Mutating a nanobody against a PemK/MazF family toxin

The target was a PemK/MazF family toxin from a type II toxin-antitoxin system of Enterobacterales.

Target sequence: MAINFNPLPAAGDIVWCHFPQHEELGQPGPKPRPGLILNAFPALQAVLIAYGTSQKTGPGQVYPGEFVIDEQLDTAGLCRPIKFDLNKIEKLPFTADWFQIAPGFEKKRPLPKMGVLPPAFVSVMRSAWQNRT

Starting nanobody, numbered sequentially along its chain: EVQLVESGGRLVRTGGSLRLSCAASGLTDDFYLMSWFRQAPGKEREVVADILEGGGLTWHADFVKGRFTISRDNAKNTVYLQMNSLKPEDTAVYYCARRGVRRGSPVKHWGQGTQVTVSS

A model of the two together, with the target as the first chain:
Amino acid sequence: MAINFNPLPAAGDIVWCHFPQHEELGQPGPKPRPGLILNAFPALQAVLIAYGTSQKTGPGQVYPGEFVIDEQLDTAGLCRPIKFDLNKIEKLPFTADWFQIAPGFEKKRPLPKMGVLPPAFVSVMRSAWQNRT
Amino acid sequence: EVQLVESGGRLVRTGGSLRLSCAASGLTDDFYLMSWFRQAPGKEREVVADILEGGGLTWHADFVKGRFTISRDNAKNTVYLQMNSLKPEDTAVYYCARRGVRRGSPVKHWGQGTQVTVSS
């Protein structure tokens, strides 16, 4: 049974998400990971979200449609550099089936939101969107 | 039923400007890209620009970068293509289209097209 999280996140929010695996897009992923919110639709109780990973964040490992947040990590709610892949986006219900309360927020603010895309990375994200494959 | 209605295509001189409009109706609450395509005589349709429905993310093809700008008016459910510094090579039928957000997704809905002609 799905429990809705409220309020919905805004574009640019970074959230803790059971992003589905490529092999089973209809099923929540086995582990949570950071996701970047691209848009939210209140009438659907749903979001458009991009895949995040701590893997392969180095200079030669960032391909077209990808970008890395490696500074202002506190603003983003991240403990390490994260690569977001704008080639891997999904439409997901904003529910406890697909999202999890952000680590360390269980008592204070029990929501999946971890942080926000730092303003310094907005142009970087838009460039990655332009270069999607 | 989704309907896309283009307007604004006409004859303009080289170096001129033109704004195309695409009025959308019957949209569902799904996540789509709104796109402008063009088709010059004897050529295949090619994507010119995209904008994410409900968002501000835009994409422009290199051959129009700096000259054309896609935008939207959320209140009117209307997408625009502002075309500046027009060249004879921009002569084409311009189509509004709606397609899935993944790159390479097929177009779900086409408009009827509007003719843009750029004279020397």

Every structure and binding outcome here came from computed prediction, not measurement.

1. The L33N form of the binder was predicted to grip the target less tightly than the starting design, which served as the reference, meaning the best design so far. Leu33, in the binder's CDR1 loop, had only grazed target Trp129 and Arg132. The variant could not be placed reliably, so its contacts were unknown, but a polar amide may have been a poor substitute for a nonpolar side chain. Leucine stayed.

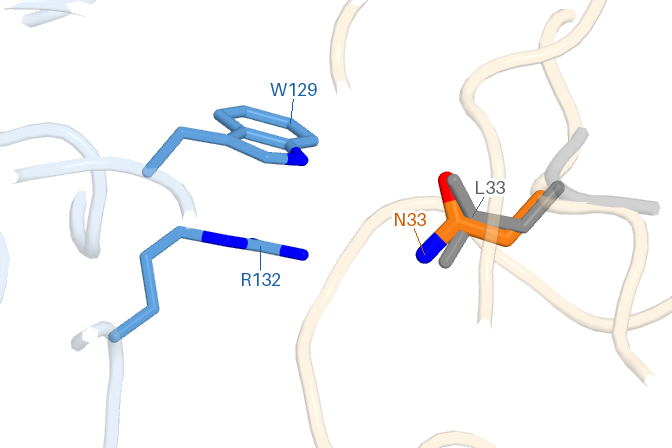
L33N beside target Trp129 and Arg132, with the old side chain in gray, the new one in orange and target residues in blue. These views use one predicted model apiece and draw its polar contacts as dashes; only those that persist from model to model count as bonds in the text.

2. As a result of L33W, predicted affinity decreased sharply. Again no dependable bound structure emerged. Since both a polar and a much bulkier replacement had fared worse, leucine's size and nonpolar character probably both mattered, perhaps by supporting the binder's own loops. The reference was unchanged.

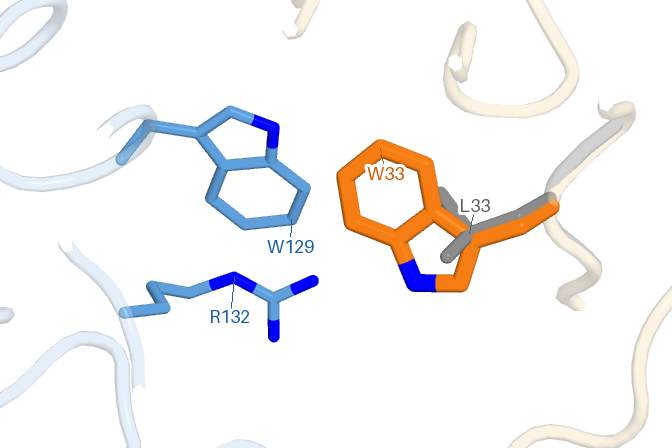
L33W laid onto the reference's pose, near target Trp129 and Arg132.

3. T58W, in CDR2, had essentially no effect on predicted binding. Threonine and tryptophan alike only brushed target Trp129 and Gln130, suggesting that the position contributed little. Elsewhere, among other shifts, a backbone hydrogen bond formed between binder Gly56 and target Arg126, while one between binder His60 and target Gln130 disappeared. The mutation was not kept.

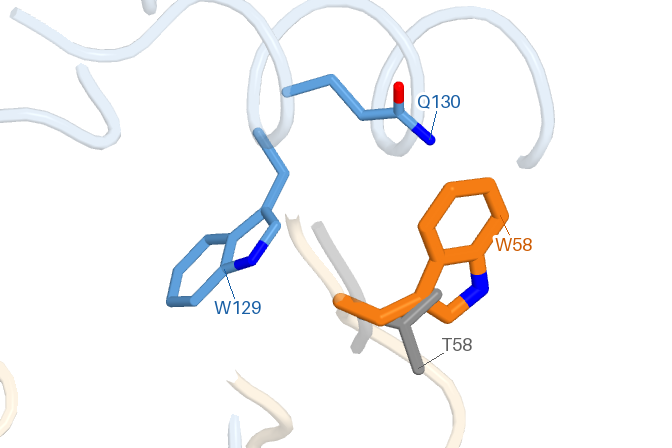
T58W with target Trp129 and Gln130.

4. With L52I and L57W, both in CDR2, the binder was predicted to hold the target less firmly. In the reference, binder Leu52 rested against target Leu48, and binder Leu57 against target Met125 and Trp129. The variant's placement was uncertain. Branching nearer the backbone at 52 or a large ring at 57 could have spoiled these hydrophobic fits, but the effects could not be separated. Both leucines stayed.

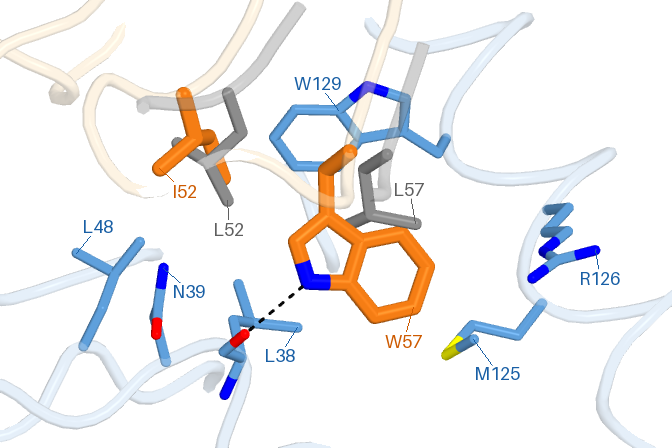
L52I and L57W among target Leu38, Asn39, Leu48, Met125, Arg126 and Trp129.

5. The form carrying D30P in CDR1 and R102K in CDR3 gripped the target more tightly in the prediction. Binder Asp30 had formed a salt bridge with target Lys91. Pro30 instead laid its nonpolar ring against target Phe41 and Leu44, while binder Asp29 left Leu44 and took over the bridge. Binder Lys102 preserved arginine's salt bridge to target Glu90. The contacts changed mainly around position 30, but neither mutation was tested alone. The pair entered the reference.

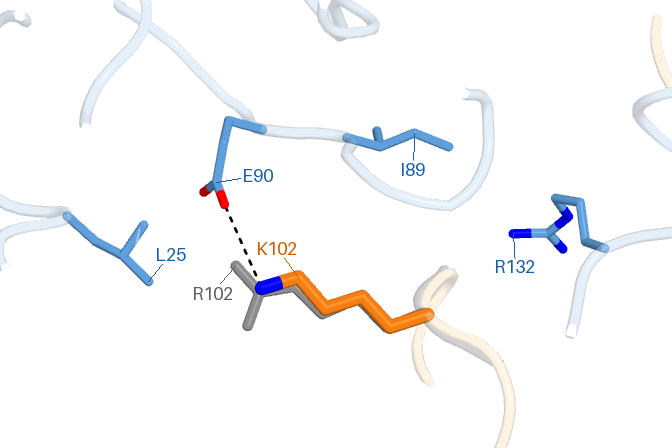
R102K near target Leu25, Ile89, Glu90 and Arg132.

6. As a result of F31Y, in CDR1, computed affinity decreased. Binder Phe31 had nestled among target Phe41, Ala46, Val47, Leu48 and Lys91, whereas Tyr31 retained only Lys91. A hydroxyl is costly to bury without a hydrogen-bond partner, which may have kept the ring out of this largely hydrophobic patch. The mutation was dropped.

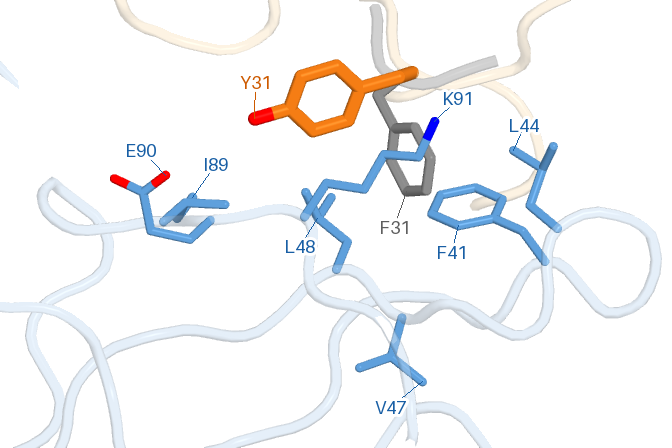
F31Y with nearby target residues, including Phe41, Val47, Leu48 and Lys91.

7. F31P was favorable for predicted binding. Binder Pro31 kept target Leu48 and Lys91 and exchanged phenylalanine's other partners for Ile89 and Glu90. The wider interface shifted too: binder Leu33, Leu52 and Glu53 gained contact with target Trp129, Leu38 and Phe41, respectively, while the losses included binder Lys102's salt bridge. Proline, which restricts the backbone and has no hydroxyl to bury, may have set the loop in a better-fitting shape. This variant became the reference.

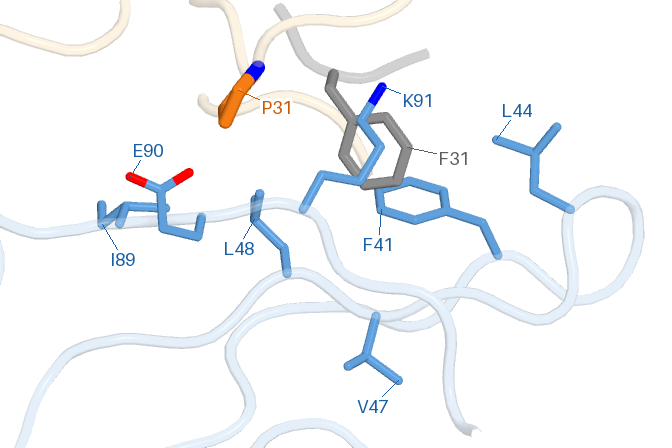
F31P with nearby target residues, including Leu48, Ile89, Glu90 and Lys91.

8. With L57G, the modelled binder held the target far less firmly. Binder Leu57 had lain against target Leu38 and Trp129, and no trustworthy pose was found for the variant. Glycine has no side chain to cover that nonpolar surface and may also have loosened CDR2. Leucine was retained.

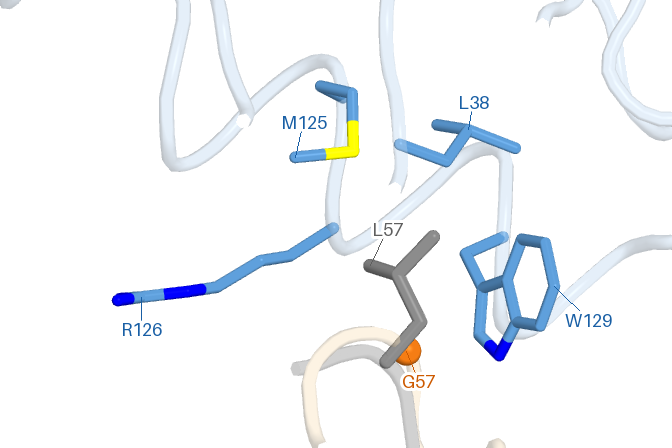
L57G facing target Leu38, Met125, Arg126 and Trp129.

9. The R103S form, altered in CDR3, was predicted to grip the target much less tightly. Binder Arg103 had stretched along target Arg132 and Thr133. Serine touched only Thr133, although it made a hydrogen bond to that residue's backbone. Lost reach or positive charge might have been responsible, but the contacts did not readily explain so large a drop. The reference stood.

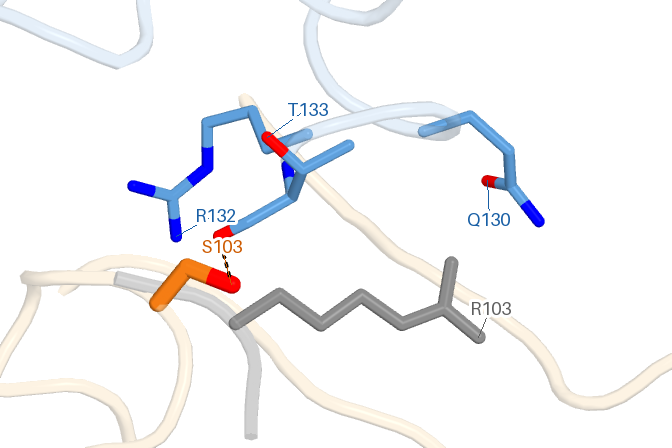
R103S beside target Gln130, Arg132 and Thr133.

10. As a result of G54N, in CDR2, predicted affinity increased. Binder Gly54 had scarcely reached target Asn39 and Phe41. Asn54 settled against target Asn39 and hydrogen-bonded both to it and to the backbone of target Leu38. An amide can both donate and accept hydrogen bonds, which probably suited this polar spot. The shifts elsewhere, including a backbone hydrogen bond between binder Pro30 and target Lys91, had also accompanied R103S, so they were a less likely cause. G54N was carried forward.

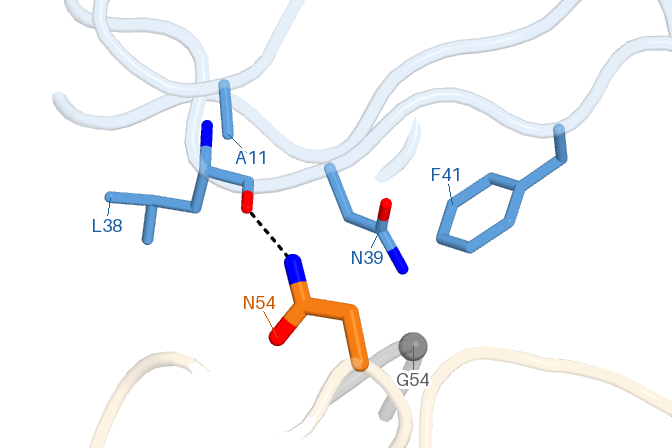
G54N with target Ala11, Leu38, Asn39 and Phe41.

11. L52H with E53D, both in CDR2, was strongly unfavorable for predicted binding. Binder Leu52 had contacted target Leu48, while binder Glu53 hydrogen-bonded to target Asn39 and leaned on Phe41. The variant could not be positioned with confidence. Histidine may have been too polar for its neighbor, or aspartate too short for its partners. Neither mutation was kept.

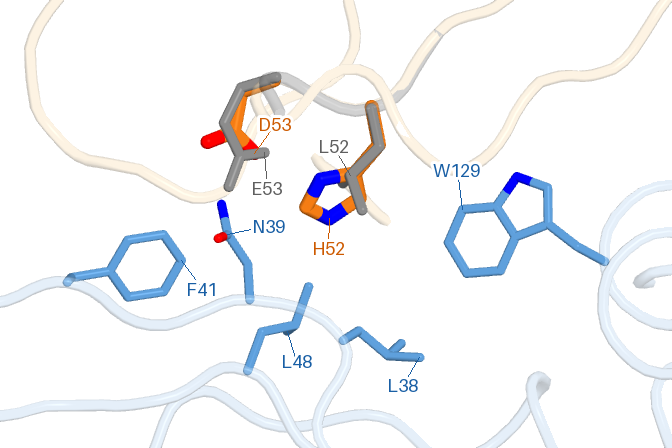
L52H and E53D laid onto the reference's pose, near target Leu38, Asn39, Phe41, Leu48 and Trp129.

12. With G56F, in CDR2, the binder was expected to hold the target more firmly. Binder Gly56 had merely skimmed target Arg126, whereas Phe56 covered target Ala11, Leu38 and Met125. Binder Leu52 also gained contact with Leu38, and binder Leu57 with Met125. The ring appeared to fill unused nonpolar space and extend the neighboring hydrophobic cluster. This variant became the reference.

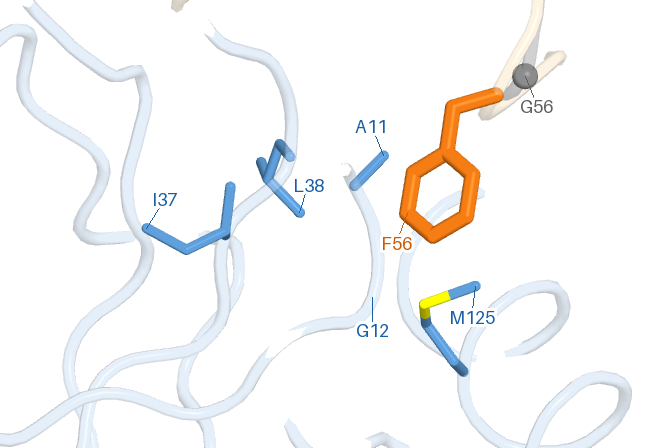
G56F among target Ala11, Gly12, Ile37, Leu38 and Met125.

13. The R103K form was predicted to grip the target about as tightly as the reference. Binder Arg103 by then lay against target Thr133 alone, and Lys103 reached both Arg132 and Thr133. Set beside the serine result, this suggested that a long, positively charged side chain sufficed, without distinguishing length from charge. Arginine stayed.

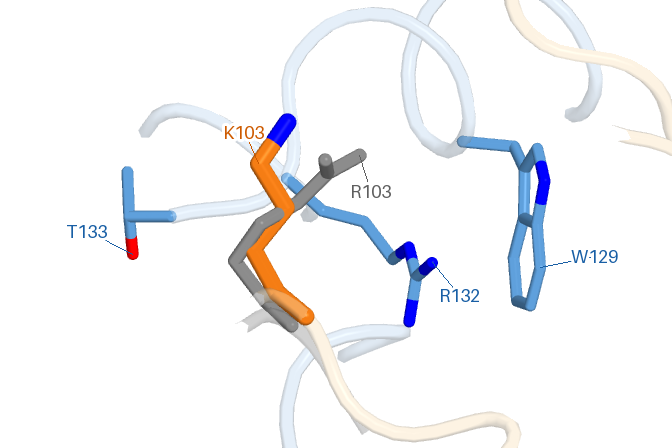
R103K beside target Trp129, Arg132 and Thr133.

14. As a result of N54Q and F56P, computed affinity decreased steeply. Binder Gln54 lost asparagine's hydrogen bonds and only grazed target Asn39 and Ala40. Binder Pro56 gave up target Ala11, Leu38 and Met125 for a faint contact with Arg126. Glutamine may have been too long to position its amide, and proline may have been too small or have bent the loop. Their shares of the loss were unknown, and both were discarded.

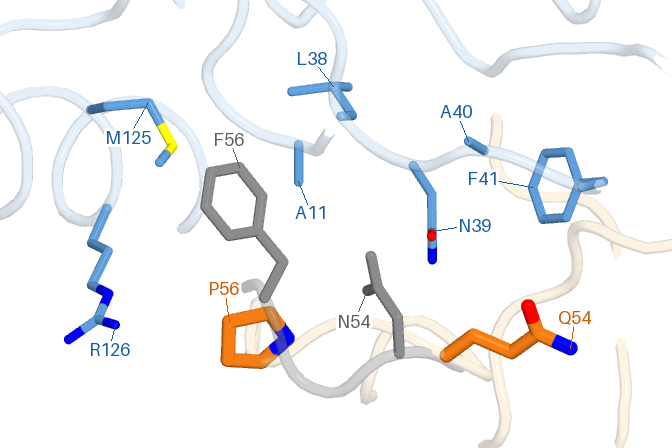
N54Q and F56P with nearby target residues, including Ala11, Leu38, Asn39 and Met125.

15. L57D with R103K was strongly unfavorable in the prediction. Binder Leu57 had sat among target Leu38, Met125, Arg126 and Trp129, and binder Arg103 against target Thr133, but the variant yielded no reliable complex. Because R103K alone had been neutral in the same reference, L57D was the likely cause, presumably by putting a short, charged side chain against a mostly hydrophobic surface. The pair was rejected.

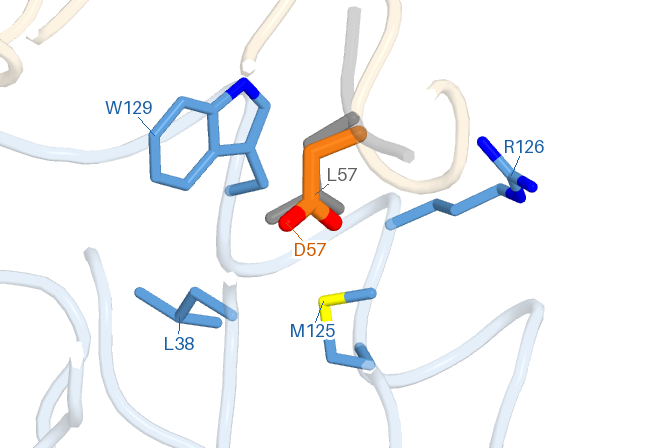
L57D facing target Leu38, Met125, Arg126 and Trp129.

The best design overall was the variant from step 12, carrying D30P, F31P, G54N, G56F and R102K. It ranked far above the start in predicted binding, and its interface was modelled with confidence.

Final sequence: EVQLVESGGRLVRTGGSLRLSCAASGLTDPPYLMSWFRQAPGKEREVVADILENGFLTWHADFVKGRFTISRDNAKNTVYLQMNSLKPEDTAVYYCARRGVKRGSPVKHWGQGTQVTVSS

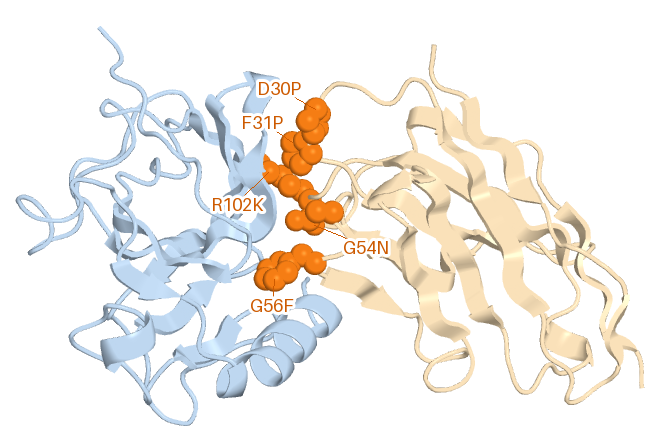
The whole final complex, with the target in pale blue, the binder in pale orange and side chains that differ from the start as orange spheres.

Against this target, the predictions favored a CDR2 that paired hydrophobic cover with well-placed polar groups. Binder Leu52, Phe56 and Leu57 covered target Ala11, Leu38, Leu48, Met125 and Trp129, while binder Glu53 and Asn54 hydrogen-bonded to target Asn39. In CDR1, they favored compact, rigid prolines against target Phe41, Leu44, Leu48 and Lys91, with firmer evidence at position 31 than at 30, and leucine at 33 despite its sparse contacts. In CDR3, they favored a long, positive side chain at 103, and either arginine or lysine at 102 could pair with target Glu90. Binder Trp59, His60 and Lys65 met target Gln130, and binder Val101 met target Ile89 and Arg132, but these positions were never varied.

The predictions disfavored tyrosine at binder position 31, asparagine or tryptophan at 33, glycine and probably aspartate at 57, and serine at 103. Paired replacements at 52 and 57, 52 and 53, or 54 and 56 also lowered predicted binding, suggesting that CDR2 needed side chains matched to the target in shape as well as polarity.